User: The target is a phage gp6-like head-tail connector protein from Actinomycetes: MAPWADTEDAQLIWADAVEMDPALLQHLLDVSQELCEAYAPALAEGAPVPARYKQAVVQQARETWSNAQRDGDVLGFDGDYAIRVRPLADSVKQLLRPRRGVDPWMVGGAST

The starting design is a 77-residue minibinder: SYIEDLFEKLIESNMAILKDFKAEGLDYRDIFKLAVENIRDFIKKYGEKELLEKYKELKKKYPNDEIFNALYEEVSQ

Predicted structure:
């Protein structure tokens, strides 16, 4: 499966990605995409990946990385080690399956 | 600089997603908070003074953009 987001896409969203080893970064993105694919509405064959899908994968990778750093799990971040799979973050779910606006002022507040 | 170019693209990427959410009538409140966090983290990592100055210069490109202004105000607190 082709990646939704590459390392360049990640660098546009996630500050730590700018200096991260590209192989590690792509591994985090691949793991994150697997989770996102199980949840997200399927993309039509040949359809471009929406920007929000790219951001979802990158954000999930960021969450996975941040949790690994906080938990002190340093034994596997060379690309071949098991990374603990985390449930999709709430913000990632909102990017993949956004809710309709819940308040009329939100729509009217757009000042279109 | 390369970092300033990335910063500009970061801001524009988050703006584009927020604009799509607003145009589609989608609840963008959580995505707005996420955008603010992404921008703040970038500034903190790569130079608060320099990147806030760059952000202020970007106002010239987006002088009447409500989403740009909302992000700018929240990030600048």
């Amino acid at each position: 499966m082709a990646p939704w987001a590459d390392t360049e896409d990640a660098q546009l969203i996630w500050a730590d990605a700018v200096e991260m080893d590209p192989a590690l970064l792509q591994h985090l993105l691949d793991v994150s995409q697997e989770l996102c694919e199980a949840y997200a509405p399927a993309l039509a064959e040949g359809a471009p990946v929406p920007a929000r899908y790219k951001q979802a994968v990158v954000q999930q990778a960021r969450e996975t990385w941040s949790n690994a750093q906080r938990d002190g799990d340093v034994l596997g971040f060379d690309g071949d080690y098991a990374i603990r799979v985390r449930p999709l973050a709430d913000s990632v779910k909102q990017l993949l399956r956004p809710r309709r606006g819940v308040d009329p002022w939100m729509v009217g507040g757009a000042s279109t | 600089s390369y970092i300033e170019d990335l910063f500009e693209k970061l801001i524009e990427s988050n703006m584009a997603i927020l604009k799509d959410f607003k145009a589609e009538g989608l609840d963008y409140r959580d995505i707005f908070k996420l955008a603010v966090e992404n921008i703040r983290d970038f500034i903190k990592k790569y130079g608060e003074k320099e990147l806030l100055e760059k952000y202020k210069e970007l106002k010239k490109k987006y002088p009447n953009d409500e989403i740009f202004n909302a992000l700018y105000e929240e990030v600048s607190q």

Where do they meet?

Reply: Binder helix 1 lies against target Leu12, Ile13, Val18, Ala51 and Gln55. The following loop meets the target loop from Pro98 to Gly101, and helix 2 reaches target Ala15, Asp16, Gln59, Arg62 and Leu95. All structures and outcomes here are computed, and none is measured.

User: Tyr28, in binder helix 2, touches target Met106. What does phenylalanine in its place do?

Reply: Predicted binding is about the same, so tyrosine stays. Phe28 has no steady target contact, suggesting that the Met106 contact matters little.

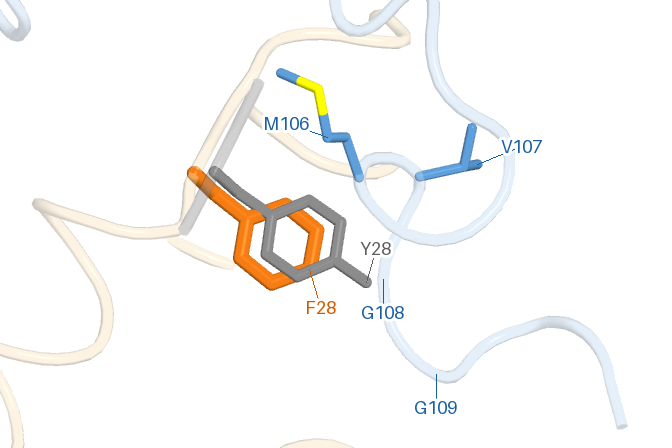
Phenylalanine in place of Tyr28 near target Met106, with the old side chain gray, the new one orange and target residues blue. These views use one predicted model apiece and draw its polar contacts as dashes; the text goes by what most predictions agree on, which may be fewer bonds.

User: Tyr46, in helix 2, rests on target Ala15 and Val18 and hydrogen-bonds to the Ala15 backbone. What about glutamate?

Reply: Predicted binding is weaker. Glu46 loses those contacts and puts a negative charge near target Glu19, which probably repels it.

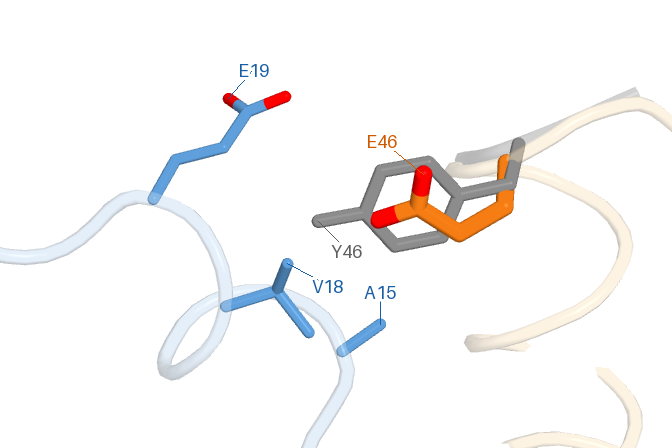
Glutamate in place of Tyr46, with target Ala15, Val18 and Glu19.

User: And the shorter aspartate in place of Tyr46?

Reply: This also weakens predicted binding. Asp46 makes no steady contact, and binder Leu6 leaves target Val18, although binder Tyr2 gains a hydrogen bond to target Gln11. Losing tyrosine's contacts may hurt both acidic candidates.

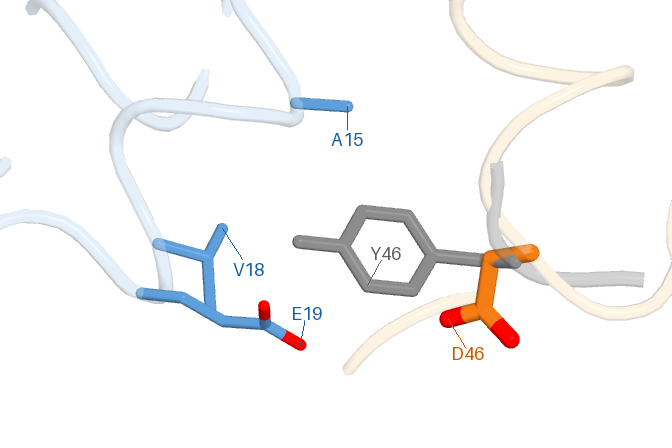
Aspartate in place of Tyr46, with target Ala15, Val18 and Glu19.

User: Lys45, next door, touches target Ala15 and forms a salt bridge with target Asp16. How does tyrosine fare?

Reply: The candidate has weaker predicted binding. Tyr45 touches target Ala15 and hydrogen-bonds to target Glu19, but the salt bridge goes, as does binder Leu6's contact with target Val18. Either loss could contribute.

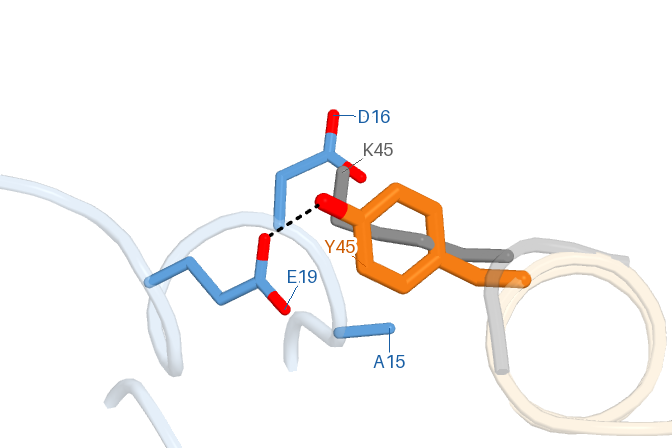
Tyrosine in place of Lys45, with target Ala15, Asp16 and Glu19.

User: Ser13, in binder helix 1, has no steady target contact. What happens with phenylalanine?

Reply: Predicted binding is stronger, making this the best design so far. The ring fits against target Leu12, Ile13, Ala51 and Gln55, probably burying a largely nonpolar patch beyond serine's reach. Binder Leu6 shifts from target Val18 to Leu12, and binder Leu34 picks up target Gln55.

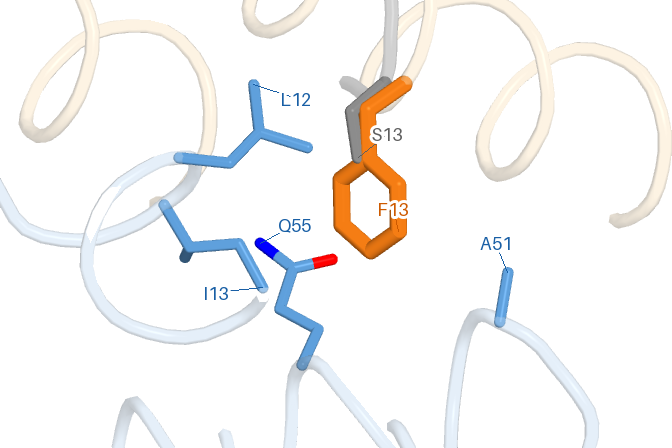
Phenylalanine in place of Ser13, with target Leu12, Ile13, Ala51 and Gln55.

User: Gly25, in the binder loop, shares a backbone hydrogen bond with target Gly101. What about asparagine?

Reply: Predicted binding holds level, and glycine stays. Asn25 makes the same bond, which needs no particular side chain.

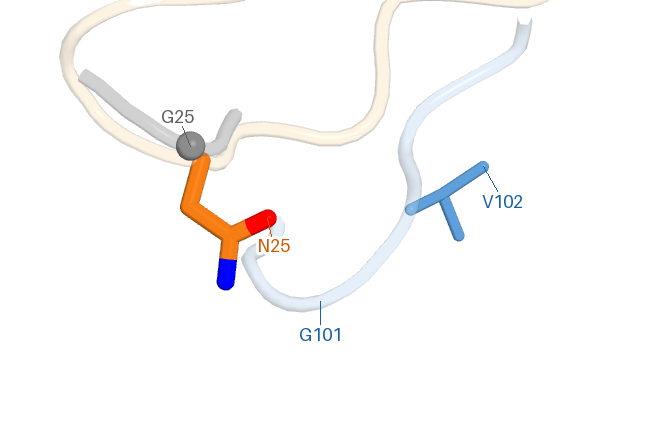
Asparagine in place of Gly25, with target Gly101 and Val102.

User: Phe21, in helix 1, sits against target Pro98. What does tyrosine do there?

Reply: It weakens predicted binding. Tyr21 keeps target Pro98, adds Arg52 and hydrogen-bonds to the Gln94 backbone. Those gains don't explain the result, though partly burying a hydroxyl may cost more than its bond returns.

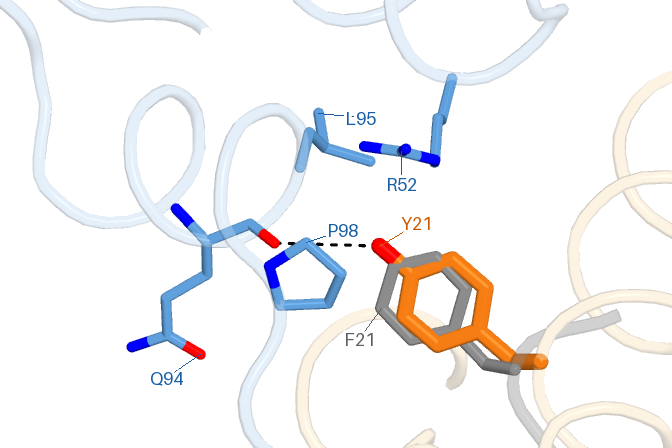
Tyrosine in place of Phe21, with target Arg52, Gln94, Leu95 and Pro98.

User: And glutamine in place of Phe21?

Reply: Predicted binding is far weaker. Gln21 still touches target Pro98, but a flexible amide probably covers proline less well than a flat ring. Both replacements add polarity where the site seems to prefer none.

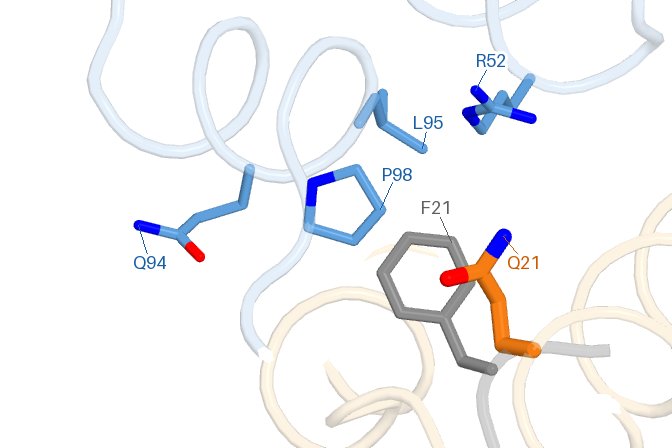
Glutamine in place of Phe21, with target Arg52, Gln94, Leu95 and Pro98.

User: Leu6, in helix 1, now touches target Leu12. How does phenylalanine compare?

Reply: Predicted binding comes out weaker. Phe6 reaches target Gln11 as well as Leu12, so lost contact isn't the explanation. The ring may be too bulky.

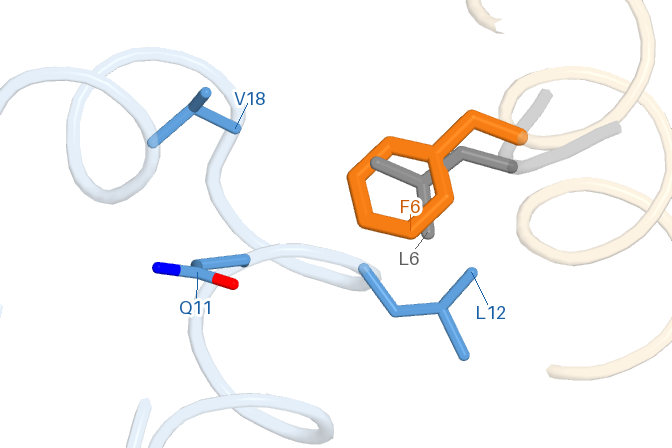
Phenylalanine in place of Leu6, with target Gln11, Leu12 and Val18.

User: Lys9, a turn along, also touches target Leu12. What about methionine?

Reply: The mutation strengthens predicted binding and joins Phe13 in the best design so far. Met9 touches the same leucine, and an uncharged chain probably suits that greasy neighbor better.

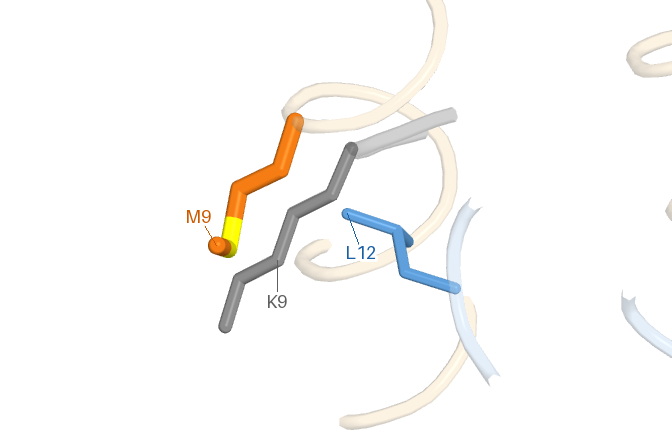
Methionine in place of Lys9, with target Leu12.

User: Binder Tyr46 now only grazes target Ala15 and Val18. What if it becomes phenylalanine?

Reply: Predicted binding is weaker. Phe46 settles against both residues, but binder Leu6 loses target Leu12. That shift or the missing hydroxyl may be responsible, since a ring alone doesn't match tyrosine.

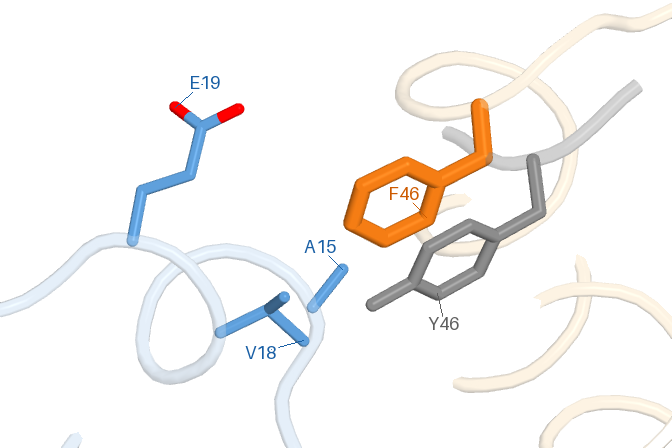
Phenylalanine in place of Tyr46, with target Ala15, Val18 and Glu19.

User: Asn14, in helix 1, now just brushes target Gln55. What does histidine do?

Reply: It gives stronger predicted binding, so the best design so far now carries His14 too. Its own contact with target Gln55 remains faint, so the benefit may be indirect. Binder Asp27 gains packing against target Arg99, binder Asn38 reaches target Ile13, and binder Leu34 trades target Gln55 for Ser91.

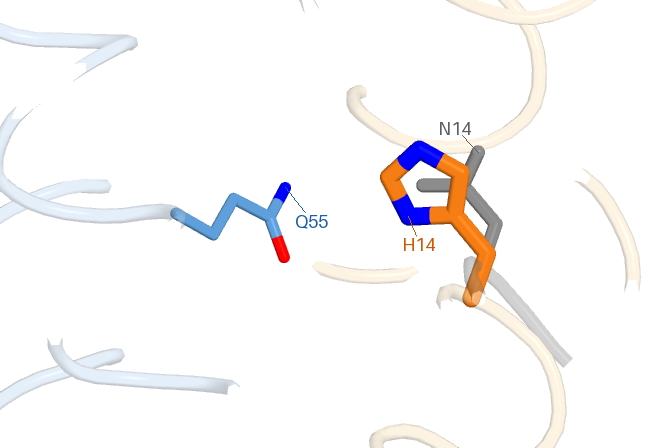
Histidine in place of Asn14, with target Gln55.

User: Binder Lys45 now touches target Ala15 and forms a salt bridge with target Glu19. What about phenylalanine?

Reply: Predicted binding barely changes, and lysine stays. Phe45 spreads over target Ala15, Asp16, Val18 and Glu19, while binder Asn38 loses target Ile13. Broader packing may offset the missing salt bridge.

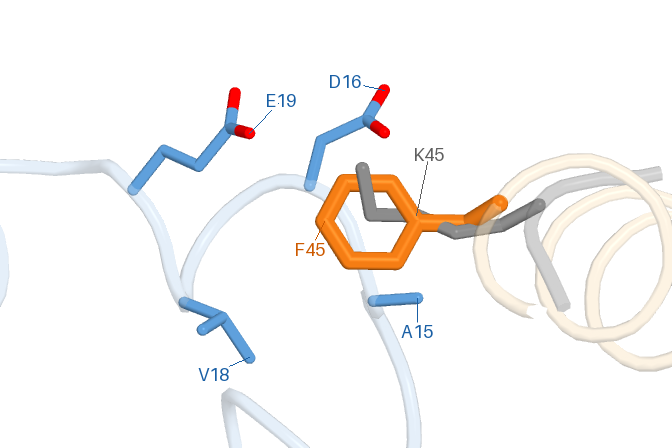
Phenylalanine in place of Lys45, with target Ala15, Asp16, Val18 and Glu19.

User: Leu10, in helix 1, lies on target Leu12. How does tyrosine fare?

Reply: Predicted binding weakens. Tyr10 touches target Gln11, Leu12 and Ile13 and hydrogen-bonds to the Ile13 and Ala15 backbone. Its bulk seems to reshuffle the interface: despite gains elsewhere, binder Leu6, Ile17 and Leu34 lose target Leu12, Arg52 and Ser91, respectively.

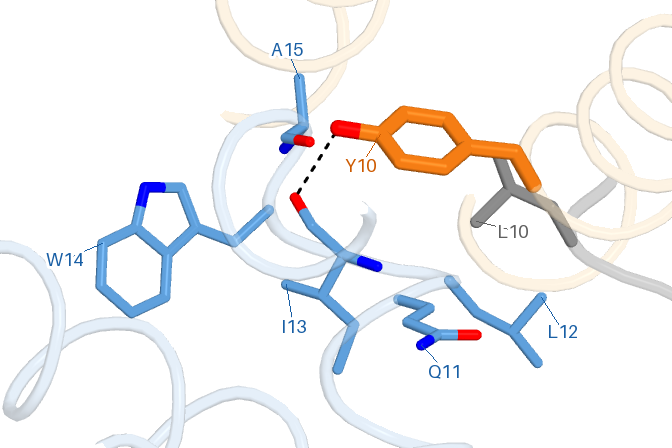
Tyrosine in place of Leu10, with target Gln11, Leu12, Ile13, Trp14 and Ala15.

User: What about valine in place of binder Leu6, against target Leu12?

Reply: Predicted binding is similar, so leucine stays. Val6 hardly reaches target Leu12, while binder Lys45 gains a salt bridge to target Asp16. This position seems to tolerate shrinking better than growing.

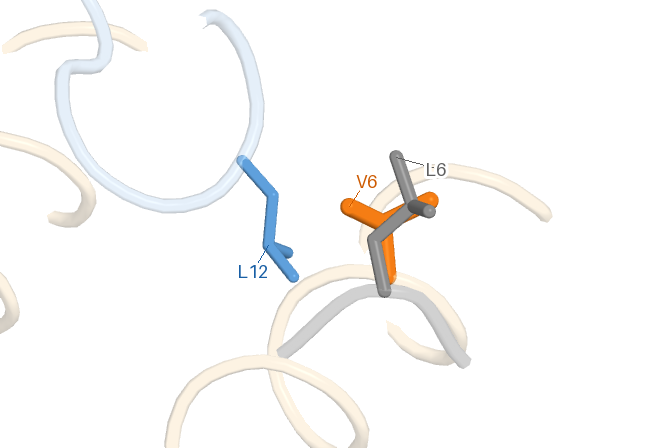
Valine in place of Leu6, with target Leu12.

User: Phe42, in helix 2, rests on target Ala15. What happens with methionine?

Reply: There is no clear change in predicted binding, and phenylalanine stays. Met42 touches target Leu12 instead, perhaps an even nonpolar trade. Binder Lys45 gains a salt bridge to target Asp16, and binder Asn38 loses target Ile13.

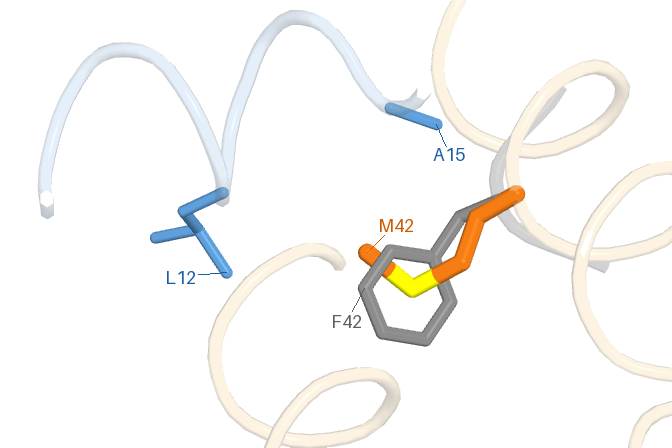
Methionine in place of Phe42, with target Leu12 and Ala15.

User: Asn38, in helix 2, touches target Ile13 and hydrogen-bonds to target Gln59 and Arg62. What about serine?

Reply: Predicted binding stays about the same, so asparagine remains. Ser38 hydrogen-bonds to the target Ile13 backbone instead, and binder Glu37 leans on target Arg62, possibly compensating.

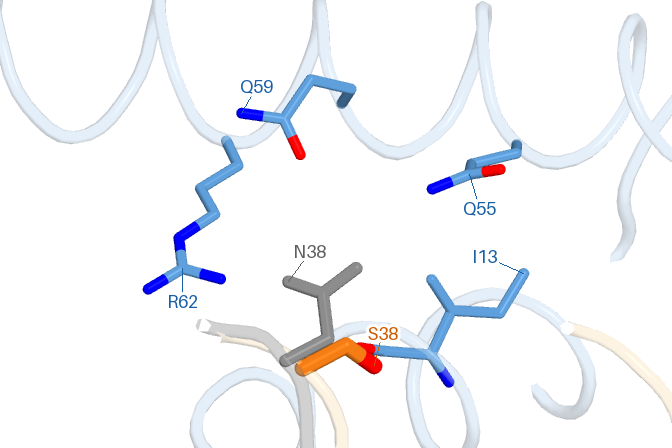
Serine in place of Asn38, with target Ile13, Gln55, Gln59 and Arg62.

User: Which design is best overall?

Reply: The one carrying Met9, Phe13 and His14, whose predicted binding is far stronger than the starting design's: SYIEDLFEMLIEFHMAILKDFKAEGLDYRDIFKLAVENIRDFIKKYGEKELLEKYKELKKKYPNDEIFNALYEEVSQ

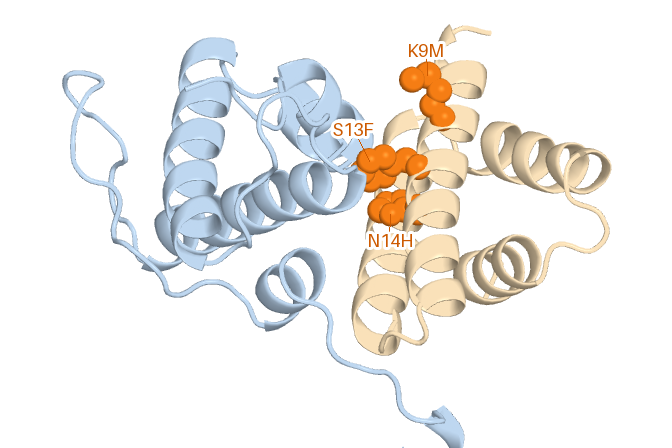
The final complex, with the target pale blue, the binder pale orange and side chains that differ from the start as orange spheres.

User: What does this target want from a binder?

Reply: The predictions favor a largely nonpolar face on helix 1. That means phenylalanine at binder position 13 against target Ile13, Ala51 and Gln55, methionine at 9 and modest aliphatic side chains at 6 and 10 near target Leu12, and phenylalanine at 21 on target Pro98. They also favor histidine at 14 and tyrosine at 46, for less clear reasons.

The modelled interface also includes binder Ile17 on target Ala51, Arg52 and Gln55, binder Ile31 on target Leu95, and backbone bonds from the binder loop to target Arg99 and Gly101. Binder Glu37 and Asp41 pair with target Arg62. Of these, only the loop's position 25 is varied, so the others' needs are untested.

Binder positions 25, 28, 38 and 42 tolerate the replacements tried. The predictions disfavor polar groups at 21, acids or phenylalanine at 46, the rings tried at 6 and 10, and tyrosine at 45, even where a mutation adds contacts.